# Mutating a nanobody against a single-stranded DNA-binding protein

The target was single-stranded DNA-binding protein from Lactobacillales.

Target sequence: MNQFSGIGRVVRQIELIETPQGNNVINNVLAIPKRRNTNEQSADFIPFVVWGKTAELMHQYVKKGHQIGVSGHFQSRHYTNKQEQTVYVVELVVESITFTQSHGSDREDSDLTPESLAELFQ

Starting nanobody, numbered sequentially along the chain: EVQLQASGGGFVQPGGSLRLSCAASGATSSNYAMGWFRQAPGKEREFVSAITVGSRTYHYYADSVKGRFTISRDNSKNTVYLQMNSLRAEDTATYYCAWRSLVLDPDSRAYWGQGTQVTVSS

Co-folded model of the target and the binder:
Amino acid sequence: MNQFSGIGRVVRQIELIETPQGNNVINNVLAIPKRRNTNEQSADFIPFVVWGKTAELMHQYVKKGHQIGVSGHFQSRHYTNKQEQTVYVVELVVESITFTQSHGSDREDSDLTPESLAELFQ
Amino acid sequence: EVQLQASGGGFVQPGGSLRLSCAASGATSSNYAMGWFRQAPGKEREFVSAITVGSRTYHYYADSVKGRFTISRDNSKNTVYLQMNSLRAEDTATYYCAWRSLVLDPDSRAYWGQGTQVTVSS
């Protein structure tokens, strides 16, 4: 079983890129709050990739700083850096995205507005 | 496949009240949005009100109906009501209910009911 489910904030500006094969992709980072908040940096930063239709939907409806729920799986890959060392990278492949509410002692309302919600029905 | 049944429309005098209901069948998502749009003859369909359901429940209203209309969900789930008070002639329209999963994946889409007529006239 290789499954991830989590809630975090989108860290980077969302950029939709088309591969030479005609597939859409987004690469970004999900900031996930640490469970216990045991240090000054209270989040884990998880690189992720989204493909195809899900990437198109993310680009259309999600913005930098939004809190989203994601489900997907991890995959690994490797490359050789310019010091001729093998570098292993683990990345999250996002399969679905859920709108959620932001939580925190001082966090405000939902990221959805009447306008953005109306667009989701189109 | 989600199917929507809207009811409760009718003829009413200005200042009167109506309650619309919309029942969704076939819905399997526990994270969804459900709401009301309206369309008057010769005008574009416009957002009226919606409820989002997930870890929390939120209520949304267009500015033109805020304070007069109240959206609610009953205990049987997947049925929403729109209580319309202080009705005005400009509220005359066909009211459509809609349902959508808030999980964004390639299969996600909005579903629409056939609509129910609301007529406000002296």
């Amino acid at each position: 079983m290789n499954q991830f489910s989590g809630i975090g904030r989108v860290v980077r500006q969302i950029e939709l890129i088309e591969t030479p094969q005609g597939n859409n992709v987004i690469n970004n980072v999900l900031a996930i709050p640490k469970r216990r908040n045991t240090n000054e940096q209270s989040a884990d930063f998880i690189p992720f990739v989204v493909w195809g239709k899900t990437a198109e939907l993310m680009h259309q409806y999600v913005k930098k700083g939004h809190q989203i729920g994601v489900s997907g799986h991890f995959q690994s890959r490797h490359y050789t850096n310019k010091q001729e060392q093998t570098v292993y990278v683990v990345e999250l492949v996002v399969e679905s995205i859920t709108f959620t509410q932001s939580h925190g002692s001082d966090r405000e309302d939902s990221d959805l507005t009447p306008e953005s919600l109306a667009e989701l029905f189109q | 496949e989600v199917q929507l049944q809207a009811s409760g429309g009718g003829f009413v005098q200005p200042g009167g009240s109506l309650r619309l209901s919309c029942a969704a069948s076939g819905a399997t998502s526990s994270n969804y949005a459900m709401g009301w749009f309206r369309q008057a003859p010769g005008k574009e369909r416009e957002f009226v009100s919606a409820i989002t359901v997930g870890s929390r429940t939120y209520h949304y209203y267009a500015d033109s109906v805020k304070g007069r209309f109240t959206i609610s969900r009953d205990n049987s789930k997947n049925t929403v009501y729109l209580q319309m008070n202080s009705l005005r002639a400009e509220d005359t329209a066909t009211y459509y209910c809609a349902w959508r999963s808030l999980v964004l994946d390639p299969d996600s889409r909005a579903y629409w009911g056939q609509g129910t007529q609301v007529t406000v006239s002296s």

Every structure and binding outcome described here was computed rather than measured.

## G35->A + L102->I

The first candidate combined G35->A in the binder's CDR1 with L102->I in CDR3. The starting design, which served as the template, could not be placed reliably on the target, so neither residue had assignable contacts. The predicted outcome for binding was essentially no change. An added methyl group and a differently branched side chain left the placement unresolved, and the template was kept.

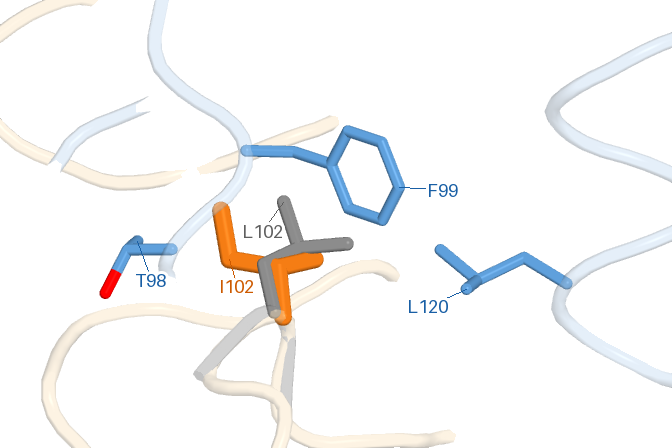
L102->I near target T98, F99 and L120, with the old side chain in gray, the new one in orange and target residues in blue. Dashes in these pictures mark polar contacts in a single prediction; only those that persist from model to model count as bonds in the text.

## W99->Y

Binder W99, in CDR3, likewise had no established partner. Against the target, W99->Y made for a binder of about the same predicted strength. The smaller aromatic ring produced no dependable complex and was not retained.

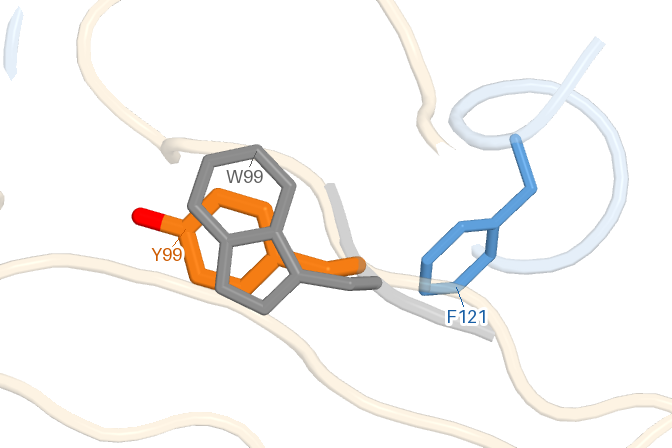
W99->Y shown with target F121.

## L104->I

The L104->I candidate was built from the template by exchanging a CDR3 leucine, whose contacts were unknown, for its isomer. It was predicted to be neither stronger nor weaker, and was set aside. With both complexes uncertain, the comparison said little about the shape this position preferred.

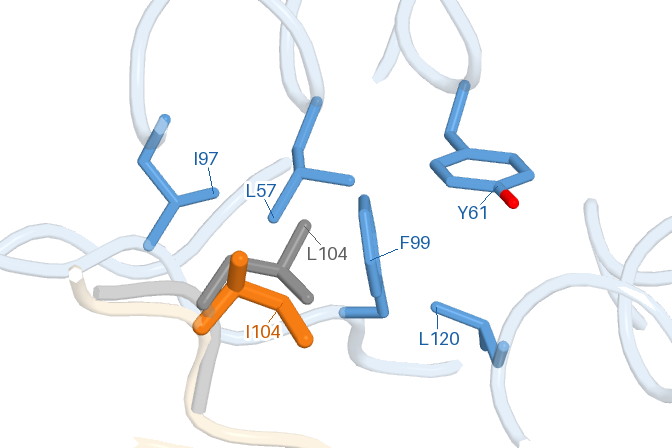
L104->I shown with target L57, Y61, I97, F99 and L120.

## R56->L + V103->S

R56->L + V103->S removed a positive charge from CDR2 and made a CDR3 position polar, at sites with no defined contacts. The mutant was expected to bind much as the template did. It too lacked a credible orientation on the target, and neither mutation was kept.

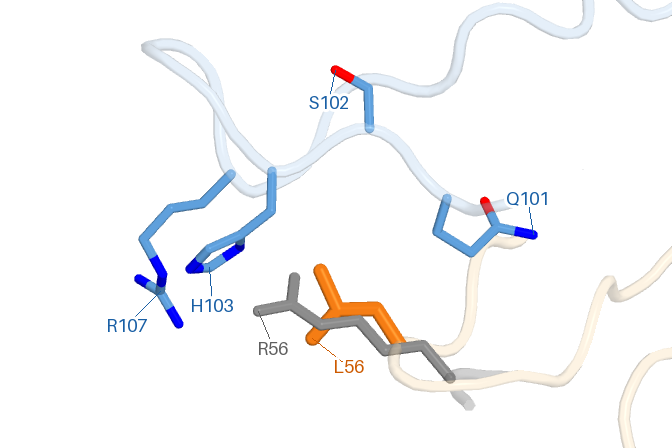
R56->L shown with target Q101, S102, H103 and R107.

## Y58->W

The binder was altered by Y58->W, enlarging a CDR2 aromatic residue whose partners were undetermined. Its modelled grip stayed about as it was. The extra ring surface did not settle how the proteins met, and the tyrosine remained.

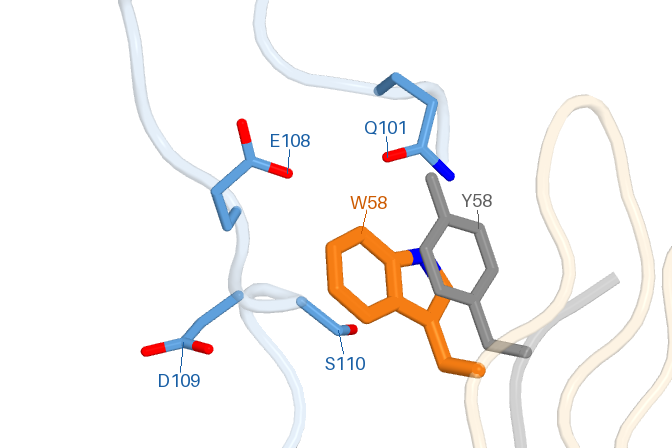
Y58->W shown with target Q101, E108, D109 and S110.

## P106->Y

The mutation P106->Y replaced a CDR3 proline that had no assignable contacts. Predicted binding showed no appreciable change. Despite a freer backbone and a new aromatic side chain, the complex remained ill defined, and the starting design continued as the template.

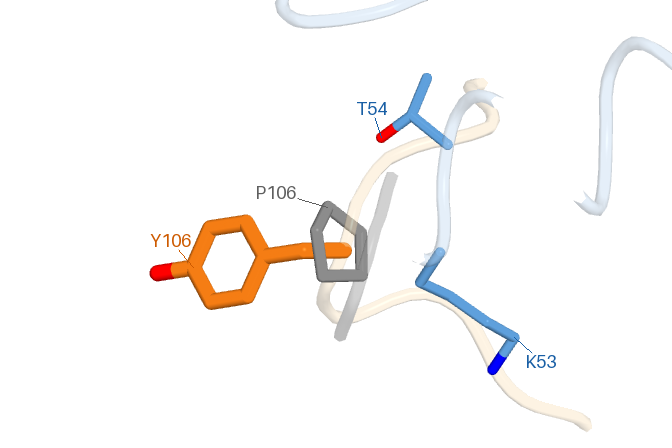
P106->Y shown with target K53 and T54.

## G54->I

G54->I put a branched hydrophobic side chain on a CDR2 glycine with no known partner. This made for a better predicted binder, which became the template.

The nanobody could now be placed, with its I54 resting against target F99 and T100. The isoleucine plausibly supplied an anchor that glycine could not, covering nonpolar surface on the phenylalanine and threonine. It may also have helped by limiting the loop's flexibility.

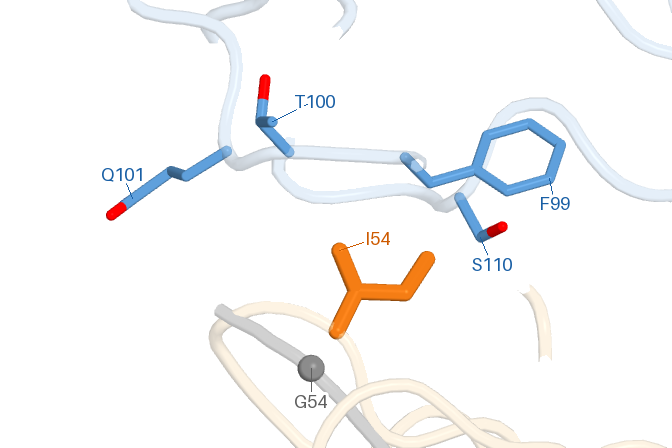
G54->I shown with target F99, T100, Q101 and S110, with the earlier binder superimposed on the candidate's pose.

## G35->Y

The G35->Y candidate was built from the new template, in which this CDR1 glycine only grazed target F121. It was predicted to be by far the weaker binder and was discarded.

No reliable complex remained. Although an aromatic neighbor can suit phenylalanine, the glycine probably left room for target F121 that tyrosine would fill. The smaller alanine had been tried only alongside another mutation, before there was a defined interface to disturb.

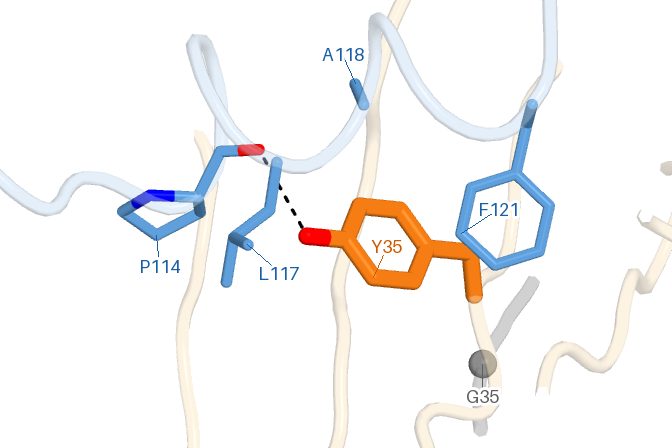
G35->Y shown with target P114, L117, A118 and F121.

## Y58->F

Y58->F removed the hydroxyl from a CDR2 tyrosine that lay against target E108, D109 and S110. The mutant was expected to bind about as avidly as the template, which was retained.

Binder F58 kept those neighbors and added target Q101, while binder V103 lost contact with target T98. The hydroxyl therefore seemed to contribute little.

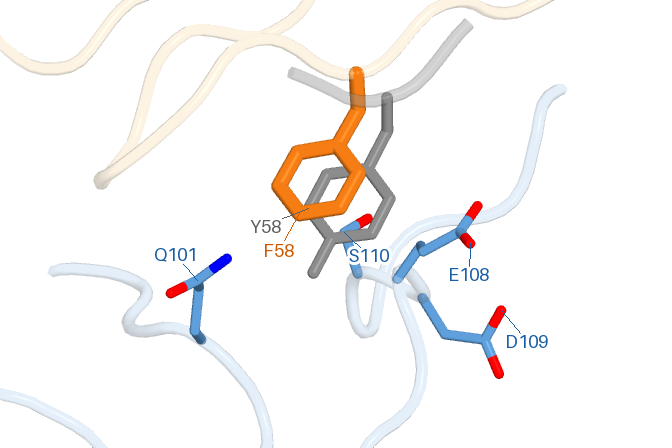
Y58->F shown with target Q101, E108, D109 and S110.

## L104->N

The binder was altered by L104->N. In the template, this CDR3 leucine nestled against target L57 and F99, and its backbone formed a hydrogen bond with that of target I97. The predicted grip was loosened, and the mutation was dropped.

The candidate could no longer be positioned with confidence. Asparagine is close to leucine in size, but its polar amide was probably a poor match for this hydrophobic patch.

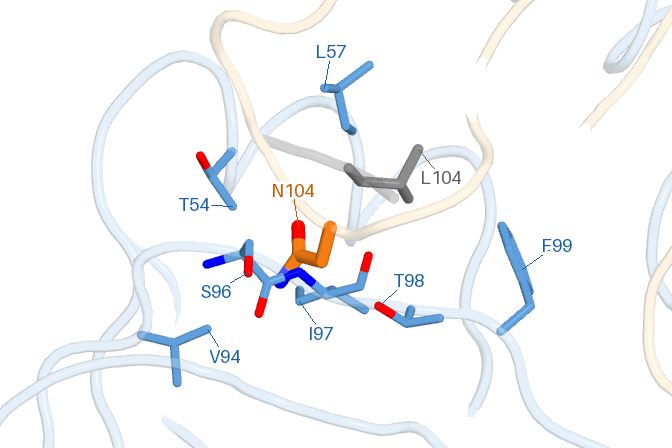
L104->N, superimposed on the template's pose, shown with target residues including L57, I97 and F99.

## L104->V

L104->V shortened the same leucine, which touched target L57 and F99, while keeping it nonpolar. The predicted outcome was a decline in binding, so leucine stayed.

Again no trustworthy complex emerged, suggesting that hydrophobicity alone was insufficient and that leucine's reach or shape mattered. The earlier neutral result with isoleucine came from a template with no settled interface to lose.

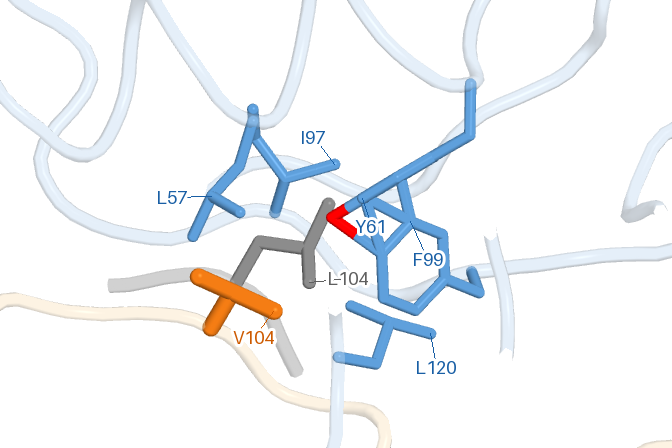
L104->V shown with target L57, Y61, I97, F99 and L120.

## Y58->E

Y58->E placed a negative charge where the binder's tyrosine met target E108, D109 and S110. It made for a better binder in the predictions and was carried forward with I54.

Binder E58 itself merely brushed target Q101. However, binder I54 now also lay against that glutamine, and binder S55 and R56 hydrogen-bonded to it through their backbones. Hydrogen bonds were lost from binder N31 to the target's F99 backbone and from binder Y60 to target S110. Repulsion from the acidic target residues may have shifted CDR2 toward Q101, whereas tyrosine and phenylalanine had stayed against them. The benefit thus appeared to be indirect.

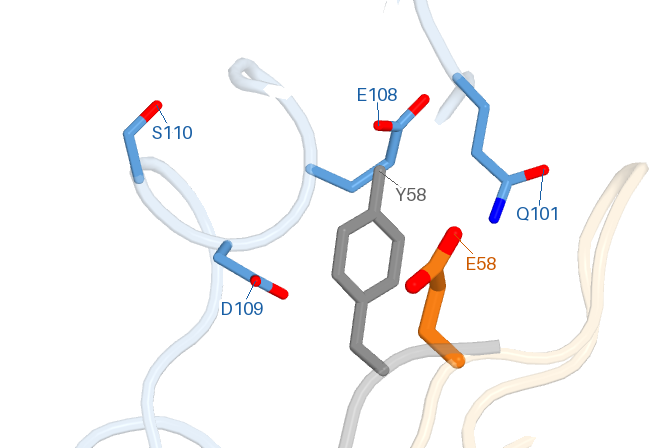
Y58->E shown with target Q101, E108, D109 and S110.

## E58->P

The E58->P candidate replaced that glutamate, which had only light contact with target Q101. It was modelled as the weaker binder, and E58 was kept.

Binder P58 touched Q101 just as lightly. Binder A50, Y60 and P106 gained contacts with target L117, P114 and K53, respectively, but binder S55 lost its backbone hydrogen bond to Q101 and binder V103 parted from target T98. Proline's constrained backbone may have distorted CDR2 at a cost the new packing could not repay.

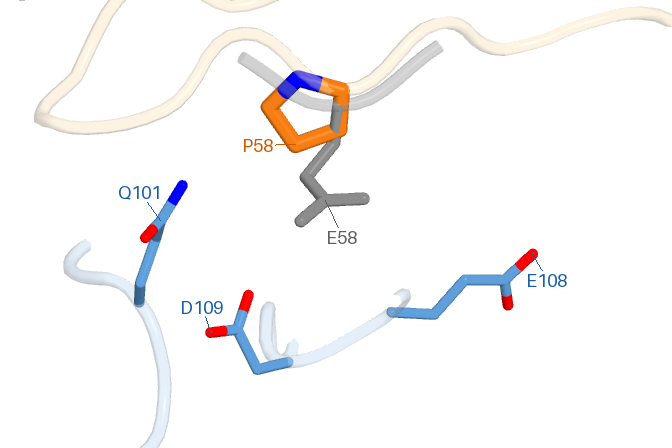
E58->P shown with target Q101, E108 and D109.

## S55->H + A110->F

S55->H + A110->F changed a CDR2 serine that hydrogen-bonded to target Q101 through both backbone and side chain, and a CDR3 alanine that touched target F121. The mutant was expected to bind more avidly than the template, and replaced it.

Binder H55 kept only the backbone bond, while binder F110 reached both F121 and Q122 of the target. Binder R100 and L104 gained contact with target Y61, as did binder P106 with target K53, though binder A33 lost touch with target F121. Fuller aromatic packing at the target's C-terminus was a plausible explanation, but neither mutation was tested alone, so neither could be credited.

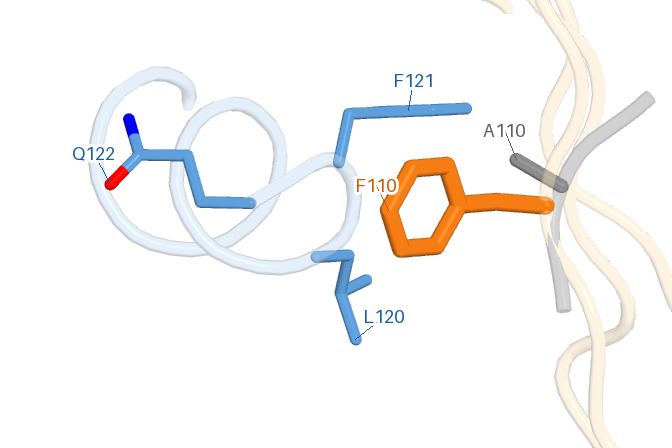
A110->F shown with target L120, F121 and Q122.

## P106->D

The binder was altered by P106->D, at the CDR3 proline now resting on target K53. Its computed hold on the target weakened, and the proline was retained.

Binder D106 formed backbone and side-chain hydrogen bonds to target T54, and the backbone of binder S108 bonded to target K53. Meanwhile, binder I54 and R100 lost their packing against target T100 and Y61, respectively. The new polar bonds, which must compete with water, apparently did not offset the disruption of an established interface.

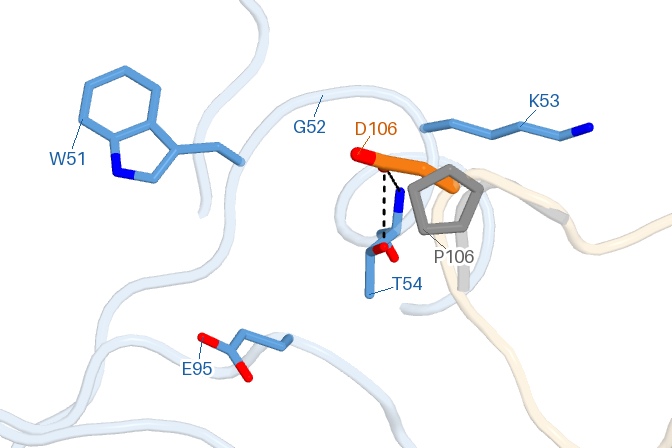
P106->D shown with target W51, G52, K53, T54 and E95.

## R100->M

R100->M replaced a CDR3 arginine that lay against target Y61, L120 and F121 and hydrogen-bonded to the L120 backbone. The predicted outcome was a large decline in binding, and the mutation was rejected.

The candidate had no dependable placement. Methionine can mimic arginine's nonpolar stem but lacks its guanidinium group, so the lost hydrogen bond, charge or flat packing surface was probably important.

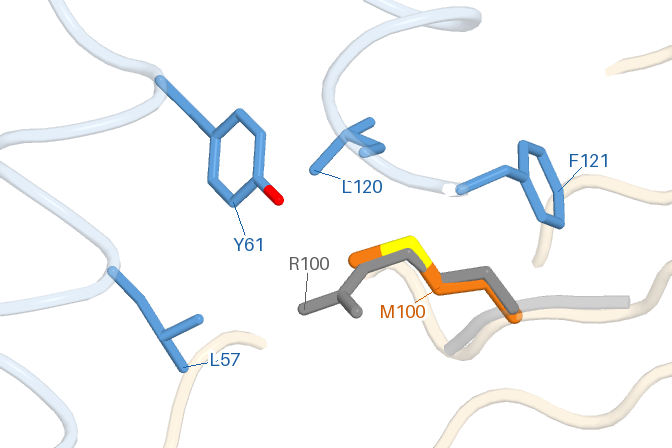
R100->M shown with target L57, Y61, L120 and F121.

## G54->I + S55->H + Y58->E + A110->F

The best design carried these four mutations. It was predicted to bind far better than the starting nanobody, although confidence in its modelled interface was only moderate.

Final sequence: EVQLQASGGGFVQPGGSLRLSCAASGATSSNYAMGWFRQAPGKEREFVSAITVIHRTEHYYADSVKGRFTISRDNSKNTVYLQMNSLRAEDTATYYCAWRSLVLDPDSRFYWGQGTQVTVSS

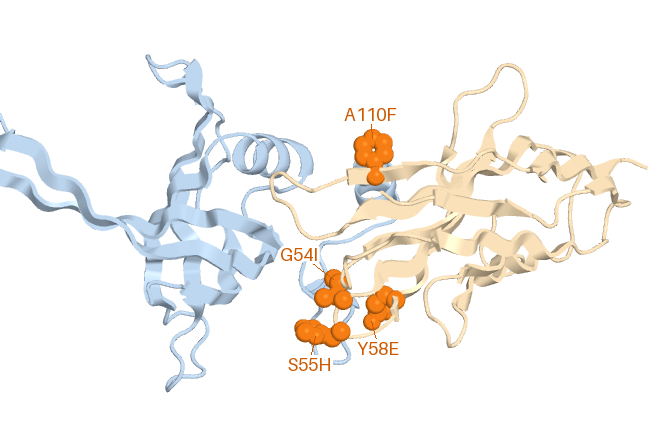
The whole final complex, with the target in pale blue, the binder in pale orange and side chains that differ from the start as orange spheres.

The predictions favored a binder that covered the target's hydrophobic C-terminal segment. Binder F37, A98, R100, F110 and W112 surrounded target F121, while binder F47, T52 and Y60 met target L117. In CDR3, they favored arginine at 100, which combined packing with a bond to the target's L120 backbone, and leucine at 104, which reached target L57, Y61, I97 and F99. Proline at 106 suited the contact with target K53.

In CDR2, they favored a hydrophobic isoleucine at 54 against target F99 and T100, glutamate over tyrosine at 58, and a backbone able to hydrogen-bond to target Q101 from positions 55 and 56. Binder H55 and F110 were supported only as a pair. The changes to avoid, by the same predictions, were a bulky ring at binder position 35, proline at 58, methionine at 100, a shorter or polar side chain at 104, and aspartate at 106.